Mutations in a designed minibinder against a bacterial four-helix bundle protein

The starting design was a 64-residue minibinder with two helices, both modelled lying against the target, a bacterial four-helix bundle protein.

Target sequence: MGEQIKSAKDLRVYKRAYDLSMEIFTISKTWPAEEKFSLTDQIRRSSRSVCANLREAWAKRRYEAHFVSKLTDADGETAETDTWLDYALDCGYIVADEHARLTEENRAVGSMLGSMLNNPQPFVIKKQ

Starting binder sequence: SLKYLLYYLRRLLRALARAEARAKKYGKKSKGNPEAKINYEDYKELIKGLKKDIKKVIKAIAKS

Here is the predicted structure of the unmutated complex.
């Protein structure tokens, strides 16, 4: 809290999004082979893209609207991941307790992105 | 899927509302304030992109 944030990796939202993407990778290893180029690929891509977009946002934080634009992209990826988690449950690849836990974590990431989108100024580098 | 498209559309509309409010704020300040003018122009560009994305999503929903 009192630490200066020096890298996108120091953001709490980044750490949570990264850990979630790794958990999704681990869990999806056991999903049916026919999903490898469909649901499994899609959920891994969307969950990993949250961190990728956060890094791009961090690189662009000299410009408020550019920062907000990349955070908006990250938020879209959390919505996509949320949808794929619903499919994983409905297809029987994860059980209800796993779905609830992963969805709660994904929505926590989305909530943190929402807070940053609502108040981006603390993260924007002022020109002077 | 339709469920995803509707969910994504909701989030894009929220992003558009935020961007429009900020463009209005910075537009009011842009006379004699170069930083506000830059922010105004940058948010106008973001609004263009969001509207384009929203149109694409609405078209996709109509096809589903």
């Amino acid at each position: 809290m009192g630490e200066q944030i020096k890298s996108a990796k120091d953001l709490r939202v980044y750490k949570r999004a990264y850990d979630l993407s790794m958990e999704i990778f681990t869990i999806s290893k056991t999903w049916p082979a026919e999903e490898k180029f469909s649901l499994t690929d899609q959920i891994r891509r969307s969950s990993r893209s949250v961190c990728a977009n956060l890094r791009e946002a961090w690189a662009k934080r000299r410009y408020e609207a550019h920062f907000v634009s990349k955070l908006t992209d990250a938020d879209g990826e959390t919505a996509e991941t949320d949808t794929w988690l619903d499919y994983a449950l409905d297809c029987g690849y994860i059980v209800a307790d796993e779905h609830a836990r992963l969805t709660e974590e994904n929505r926590a990431v989305g909530s943190m992105l929402g807070s940053m989108l609502n108040n981006p100024q603390p993260f924007v580098i002022k020109k002077q | 899927s339709l469920k995803y498209l509707l969910y994504y559309l909701r989030r894009l509309l929220r992003a558009l509302a935020r961007a429009e409010a900020r463009a209005k704020k910075y537009g009011k300040k842009s006379k004699g304030n170069p930083e506000a003018k830059i922010n105004y122009e940058d948010y106008k560009e973001l609004i263009k992109g969001l509207k384009k994305d929203i149109k694409k999503v609405i078209k996709a929903i109509a096809k589903s």

Binder helix 1 ran from Lys3, paired with target Asp86, through Arg11, paired with target Asp75, to Arg22 and Tyr26 near target Pro120 and Glu64. Helix 2 covered target Glu64 to Ser69. All structures and binding effects described here were computed, not measured. Each round mutated the reference, meaning the best design up to that point. Mutated positions always belong to the binder.

Round 1 tested p.Arg18Tyr + p.Arg22Asn + p.Leu50Pro. Arg18 had rested on target Leu117, Arg22 had hydrogen-bonded to the backbone of target Leu117 and Asn118, and Leu50 had grazed target Thr72. The variant was a far poorer predicted binder and could not be placed reliably. Asparagine may be too short to replace Arg22, and proline probably disturbed helix 2.

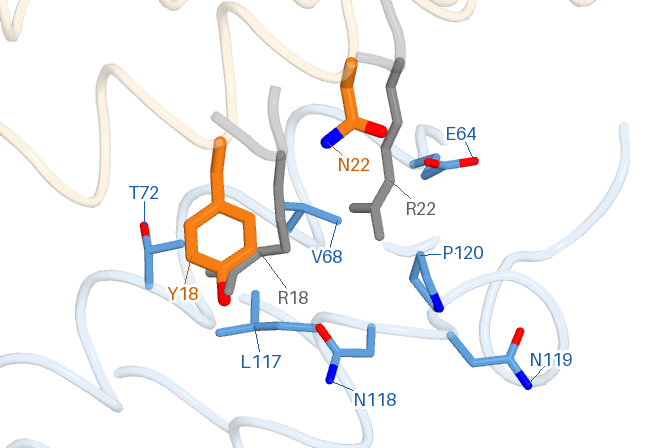
The sites of p.Arg22Asn and p.Arg18Tyr near target Leu117 and Asn118, with old side chains gray, new ones orange and target residues blue. Throughout, dashed lines are the polar contacts of just the one model drawn; a bond that most other predictions lack is treated as absent in the text.

Round 2 combined p.Arg14Val + p.Asp42Glu + p.Tyr43Asp. Arg14 had no persistent partner, Asp42 lay against target His66, and Tyr43 had hydrogen-bonded to target Glu64 and covered Ala65. Predicted affinity decreased sharply, leaving the binding mode uncertain. One plausible cause was the exchange of a ring for a carboxylate beside the acidic Glu64.

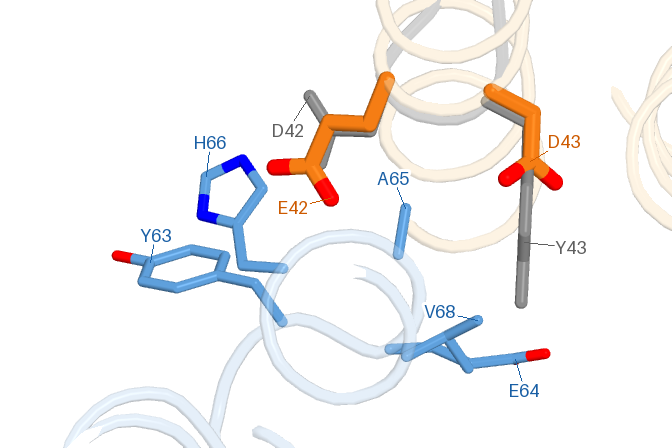
The p.Tyr43Asp and p.Asp42Glu side chains, overlaid on the earlier pose, near target Glu64, Ala65 and His66.

In round 3, p.Tyr7Val + p.Arg22Tyr + p.Tyr43Val replaced residues that had touched target Ala79, Leu117 to Pro120, and Glu64, respectively. The set was predicted to destabilize the complex severely, and no dependable arrangement emerged. Valine lacks the reach and hydroxyl of tyrosine, and several contacts may have been lost at once.

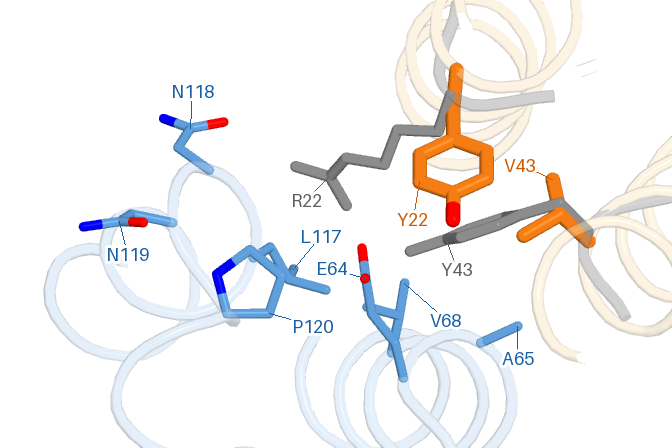
The p.Arg22Tyr and p.Tyr43Val side chains, overlaid on the earlier pose, near target Glu64 and Pro120.

Round 4 introduced p.Ser1Lys + p.Tyr4Lys + p.Leu46Phe. Ser1 had hydrogen-bonded to target Tyr87, Tyr4 had lain on target Glu80 and Thr83, and Leu46 on target Ser69. The mutations were predicted to impair binding. Yet Lys1 formed a salt bridge with target Asp90, Lys4 did so with target Asp82 and Asp86, and Phe46 spread over target Val68, Ser69 and Thr72. These contacts do not explain the decline, although exposed salt bridges often repay little of the cost of shedding water.

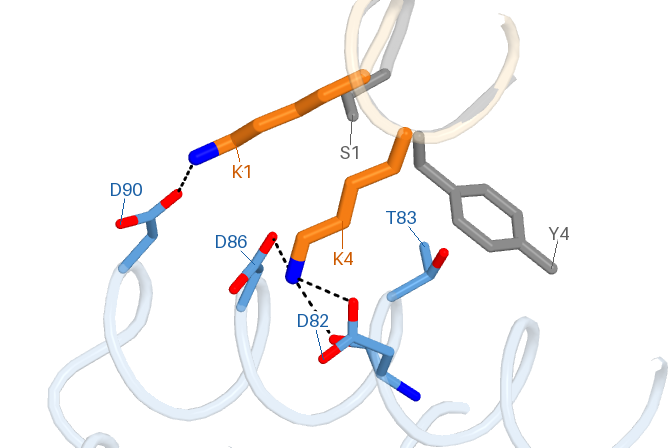
The p.Tyr4Lys and p.Ser1Lys sites, with the old binder overlaid on the new pose, near target Asp82, Asp86 and Asp90.

Round 5 made p.Arg22Lys + p.Glu35Gly + p.Leu46Asn, altering the arginine bonded to the target backbone, a glutamate that brushed target Lys127, and the leucine on target Ser69. Predicted affinity fell steeply, and the binder's position was unresolved. Lysine keeps the charge but not arginine's branched hydrogen-bond donor, while glycine and asparagine may have weakened helix 2.

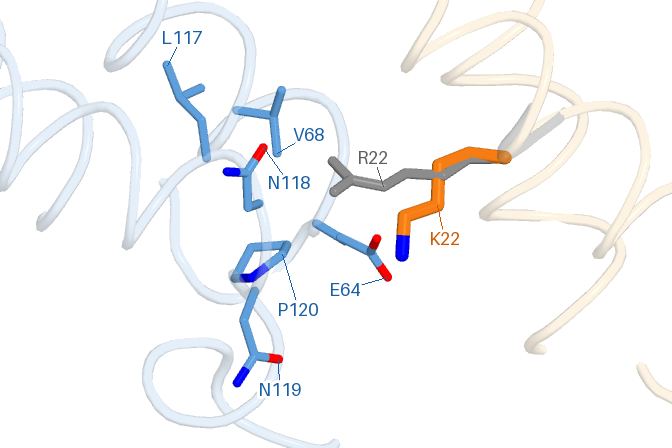
The p.Arg22Lys side chain, overlaid on the earlier pose, near target Leu117, Asn118 and Pro120.

Round 6 applied p.Ser1Ala + p.Tyr7Asp + p.Tyr26His. Ser1 and Tyr26 had hydrogen-bonded to target Tyr87 and Glu64, respectively, and Tyr7 had covered target Ala79. This was a much poorer predicted binder, with no trustworthy placement. Aspartate may have been repelled by the nearby target acids, and histidine may have fallen short of Glu64.

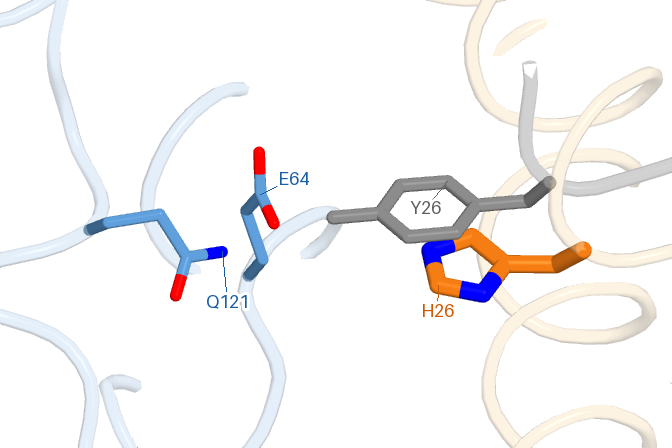
The p.Tyr26His site beside target Glu64 and Gln121.

Round 7 examined p.Tyr26Lys + p.Asn39Tyr + p.Tyr43Trp around target Glu64, to which both tyrosines had hydrogen-bonded and which Asn39 had only skimmed. The combination was predicted to impair binding greatly and gave no credible complex. Removing both hydroxyls while adding bulk could have spoiled the fit.

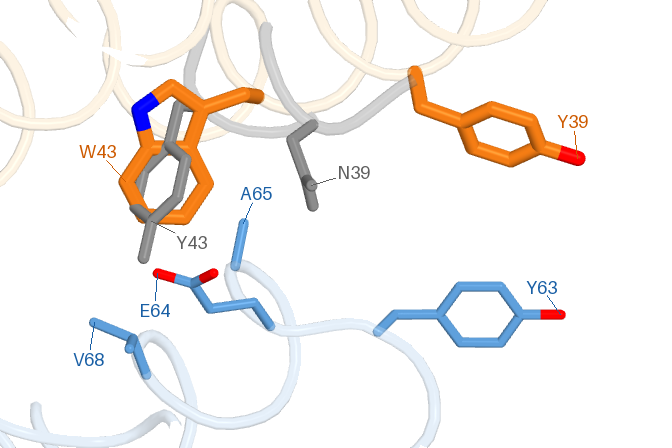
The p.Tyr43Trp and p.Asn39Tyr side chains, overlaid on the earlier pose, near target Tyr63, Glu64 and Ala65.

Round 8 tested p.Tyr7Trp + p.Ala15Tyr + p.Arg18Val. Tyr7 had covered target Ala79, Ala15 had scarcely reached target Thr72, and Arg18 had rested on target Leu117. The mutations were predicted to stabilize the complex, and the variant became the reference. Trp7 lay on target Arg107, Gly110 and Ser111. Tyr15 hydrogen-bonded to target Asp75 and settled against Gly114 and Leu117, from which Val18 largely withdrew. Glycine leaves room on a helix surface, so the rings may have filled shallow hollows, although no mutation was isolated.

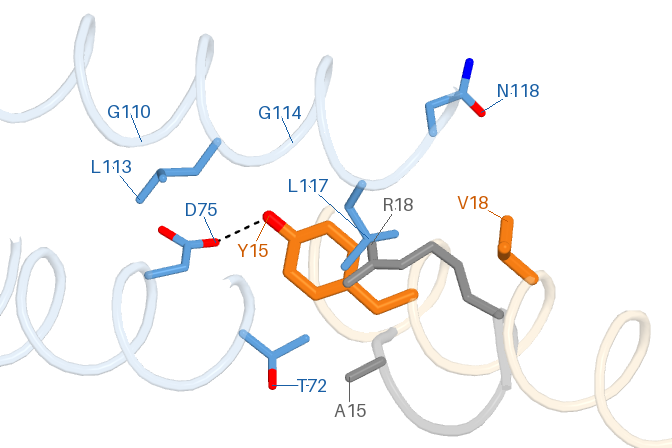
The p.Ala15Tyr and p.Arg18Val sites near target Asp75, Gly114 and Leu117.

Round 9 combined p.Arg22Leu + p.Asp42His + p.Leu46Gln. In the new reference, Arg22 also formed a salt bridge with target Glu64, Asp42 hydrogen-bonded to target His66, and Leu46 lay across target Ser69 and Thr72. Predicted affinity decreased greatly, and the docking was unreliable. Leucine can supply neither the charge nor the hydrogen bonds of Arg22, which probably contributed.

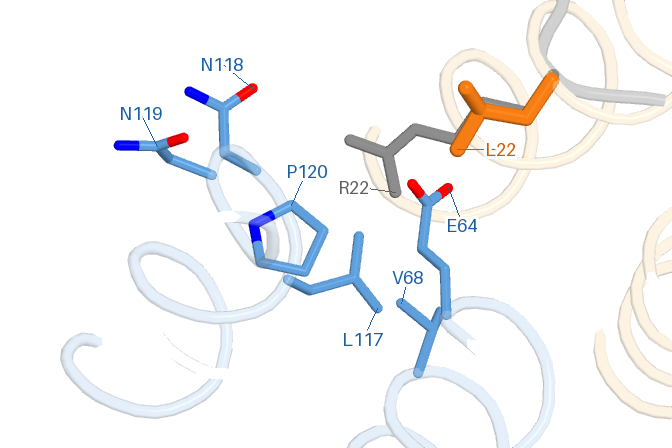
The p.Arg22Leu side chain, overlaid on the earlier pose, near target Glu64, Leu117 and Asn118.

Round 10 made the single mutation p.Tyr8Leu, at a residue now lying against target Asp75 and Ala79. It was predicted to destabilize the complex severely, leaving no well-supported arrangement. A shorter, wholly nonpolar side chain apparently suited this spot beside a carboxylate poorly.

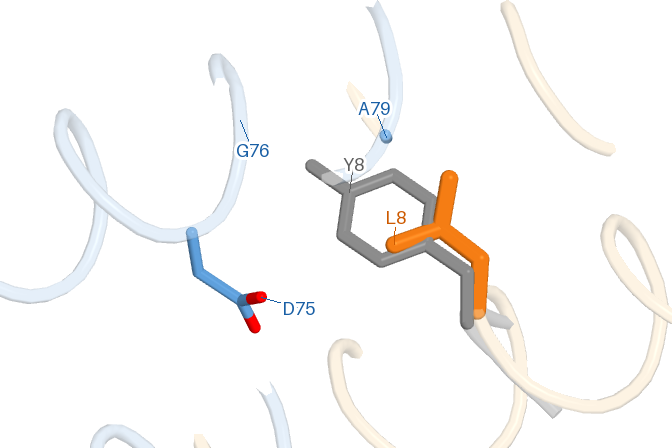
The p.Tyr8Leu side chain, overlaid on the earlier pose, near target Asp75, Gly76 and Ala79.

In round 11, p.Arg22Phe + p.Tyr26Leu + p.Asp42Tyr replaced two partners of target Glu64 and the aspartate bonded to target His66. The result was a far poorer predicted binder of uncertain orientation. Phenylalanine and leucine cannot hydrogen-bond to Glu64, so its charge may have been left poorly compensated.

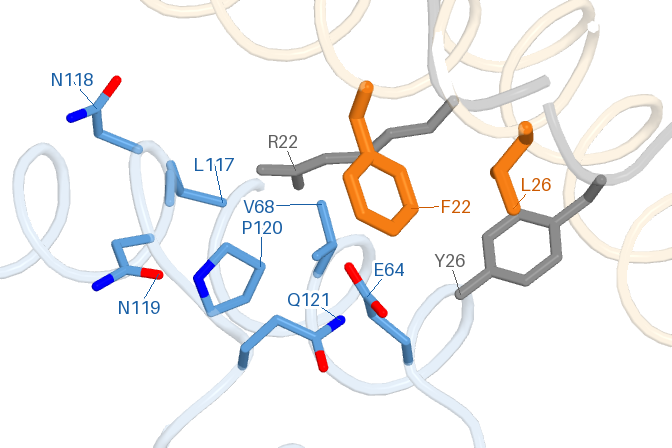
The p.Arg22Phe and p.Tyr26Leu sites near target Glu64 and Pro120.

Round 12 introduced p.Trp7Tyr + p.Glu35Leu + p.Leu50Met. Trp7 had covered the surface around target Gly110, Glu35 had formed salt bridges with target Arg62 and Lys127, and Leu50 had grazed target Thr72. The set was predicted to impair binding heavily, and the binder could not be located with confidence. Losing the acid beside these basic residues was a plausible cause, as was the smaller ring at position 7.

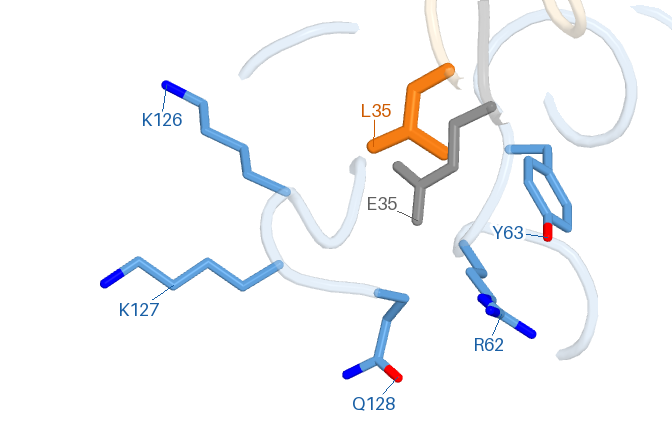
The p.Glu35Leu site near target Arg62, Tyr63 and Lys127.

Round 13 tested p.Arg14Ser alone, at an arginine that now hydrogen-bonded to target Asn118. Predicted affinity increased, and the mutation was carried forward. Ser14 hardly reached Asn118, and binder Trp7 lost contact with target Ser111, so the contacts do not account for the gain. Holding a long, flexible arginine in place may have cost more than its bond returned.

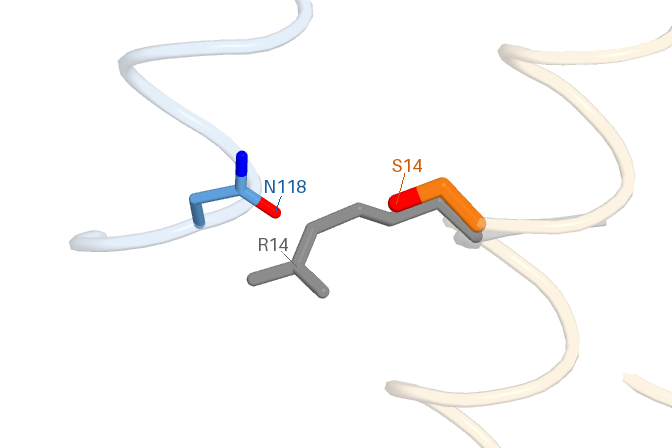
The p.Arg14Ser site beside target Asn118.

Round 14 applied p.Glu35Asp + p.Ile38Glu + p.Asn39Asp. All three original residues had touched target Tyr63, while Glu35 also paired with target Arg62 and Asn39 bonded to the backbone of target Glu64 and Ala65. The variant was a poorer predicted binder. Asp35 touched target Lys127, Glu38 stayed on Tyr63, and Asp39 traded the backbone bonds for a salt bridge with Lys127. The clustered acids may have competed for that lysine.

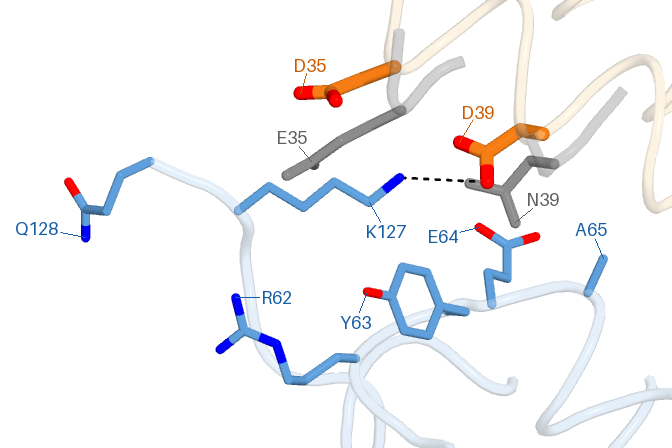
The p.Asn39Asp and p.Glu35Asp sites near target Arg62, Glu64 and Lys127.

Round 15 isolated p.Ile38Glu, replacing the isoleucine on target Tyr63. It was predicted to destabilize the complex strongly. Glu38 kept that contact and gained a salt bridge with target Lys127, but binder Glu35 lost target Arg62 and Tyr63, and binder Asn39 also left Tyr63. A nonpolar side chain probably suits the ring better. Why the penalty exceeded that in round 14 was unclear.

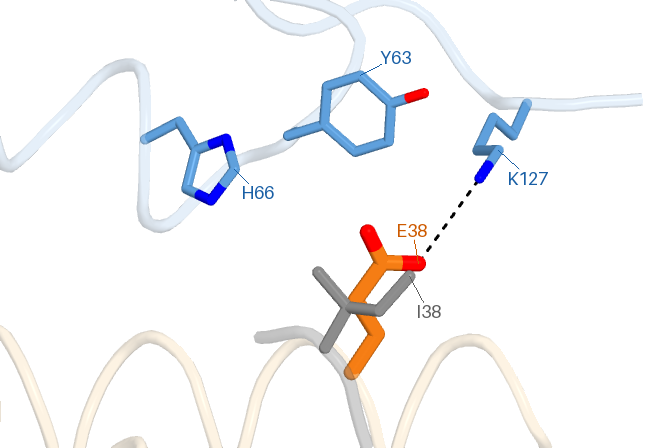
The p.Ile38Glu site near target Tyr63, His66 and Lys127.

Round 16 combined p.Tyr8Arg + p.Glu35Asp + p.Asp42Gly. Tyr8 had lain on target Ala79, Glu35 had engaged target Arg62, Tyr63 and Lys127, and Asp42 had bonded to target His66. The mutations were predicted to improve binding and gave the new reference. Arg8 kept Ala79 and formed a salt bridge with target Asp75, Asp35 bonded to Tyr63 and paired with Lys127, and Gly42 only brushed target Ala65. Unlike leucine, arginine offers both length and a charge complementary to Asp75, which may have helped, though credit could not be divided.

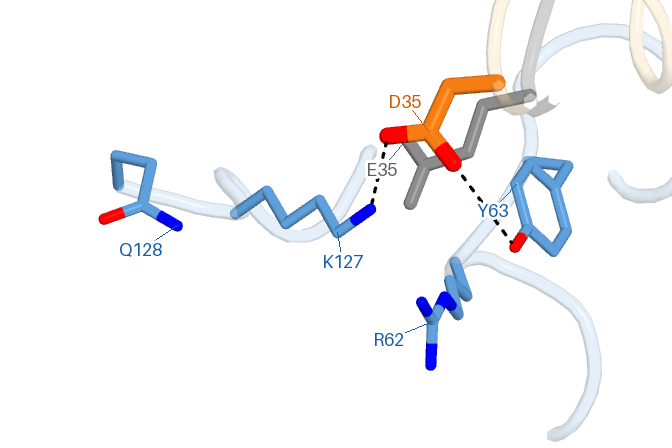
The p.Glu35Asp site near target Arg62, Tyr63 and Lys127.

Round 17 examined p.Tyr4Trp + p.Asn39Arg + p.Leu46Ser. Tyr4 had covered target Ala79 and Asp82, Asn39 had bonded to the backbone of target Glu64 and Ala65, and Leu46 had spanned target Ser69 and Thr72. Predicted affinity dropped sharply, and no reliable binding mode remained. Arginine may have been too long for the backbone site, and serine too small to replace leucine.

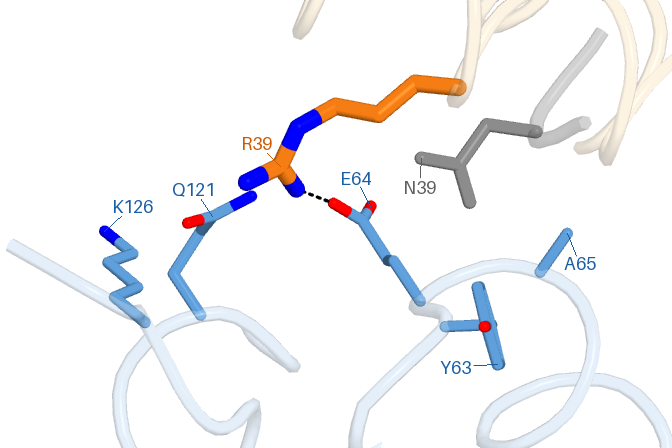
The p.Asn39Arg site near target Tyr63, Glu64 and Ala65.

Round 18 made p.Lys29Leu + p.Gly42Met + p.Leu50His. Gly42 had just reached target Ala65, and the other two had no lasting contact. The variant was a much poorer predicted binder. Met42 lay on target Ala65 and His66, His50 grazed target Thr72, and Leu29 stayed clear. Binder Arg22 lost its salt bridge with target Glu64 and binder Leu46 left Thr72, suggesting that added bulk shifted the helices.

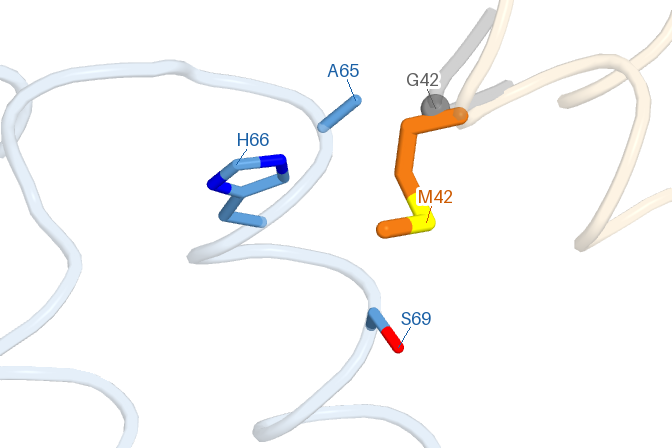
The p.Gly42Met site near target Ala65, His66 and Ser69.

The best design overall came from round 16 and carried p.Tyr7Trp + p.Tyr8Arg + p.Arg14Ser + p.Ala15Tyr + p.Arg18Val + p.Glu35Asp + p.Asp42Gly. It was a far better predicted binder than the starting design, with a confidently modelled interface.

Final binder sequence: SLKYLLWRLRRLLSYLAVAEARAKKYGKKSKGNPDAKINYEGYKELIKGLKKDIKKVIKAIAKS

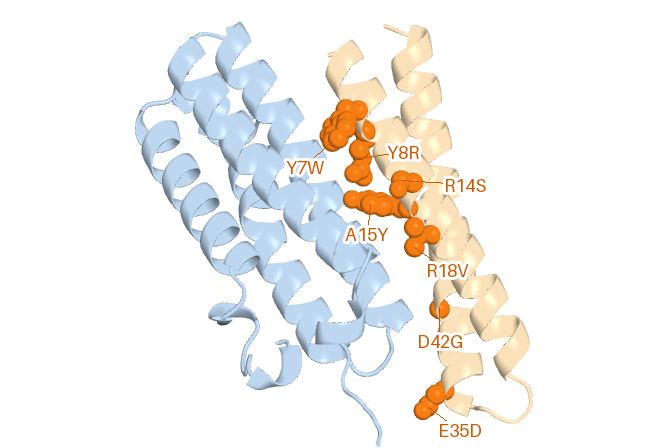
The final complex, with the target pale blue, the binder pale orange and side chains that differ from the start as orange spheres.

The predictions favored hydrogen-bond donors around two target acids. Target Asp75 was held by binder Arg8, Arg11 and Tyr15, whose ring also covered target Gly114 and Leu117. Target Glu64 was held by binder Arg22, Tyr26 and Tyr43, with Arg22 also bonding to the backbone of target Leu117 and Asn118. Binder Asn39 offered a compact amide to the backbone of target Glu64 and Ala65. Every variant altering positions 22, 26, 39 or 43 fared worse, though always alongside other mutations.

Elsewhere, the predictions favored an acid at binder position 35 near target Lys127, nonpolar Ile38 on target Tyr63, Leu46 across target Ser69 and Thr72, and Tyr4 over target Ala79 and Asp82. Small residues suited binder positions 14 and 42, while Trp7 was retained without being a principal final contact. The clearest things to avoid were leucine at position 8 and glutamate at 38, each tested alone. Additional salt bridges did not raise predicted affinity when they came at the expense of existing packing or hydrogen bonds in rounds 4, 14 and 15.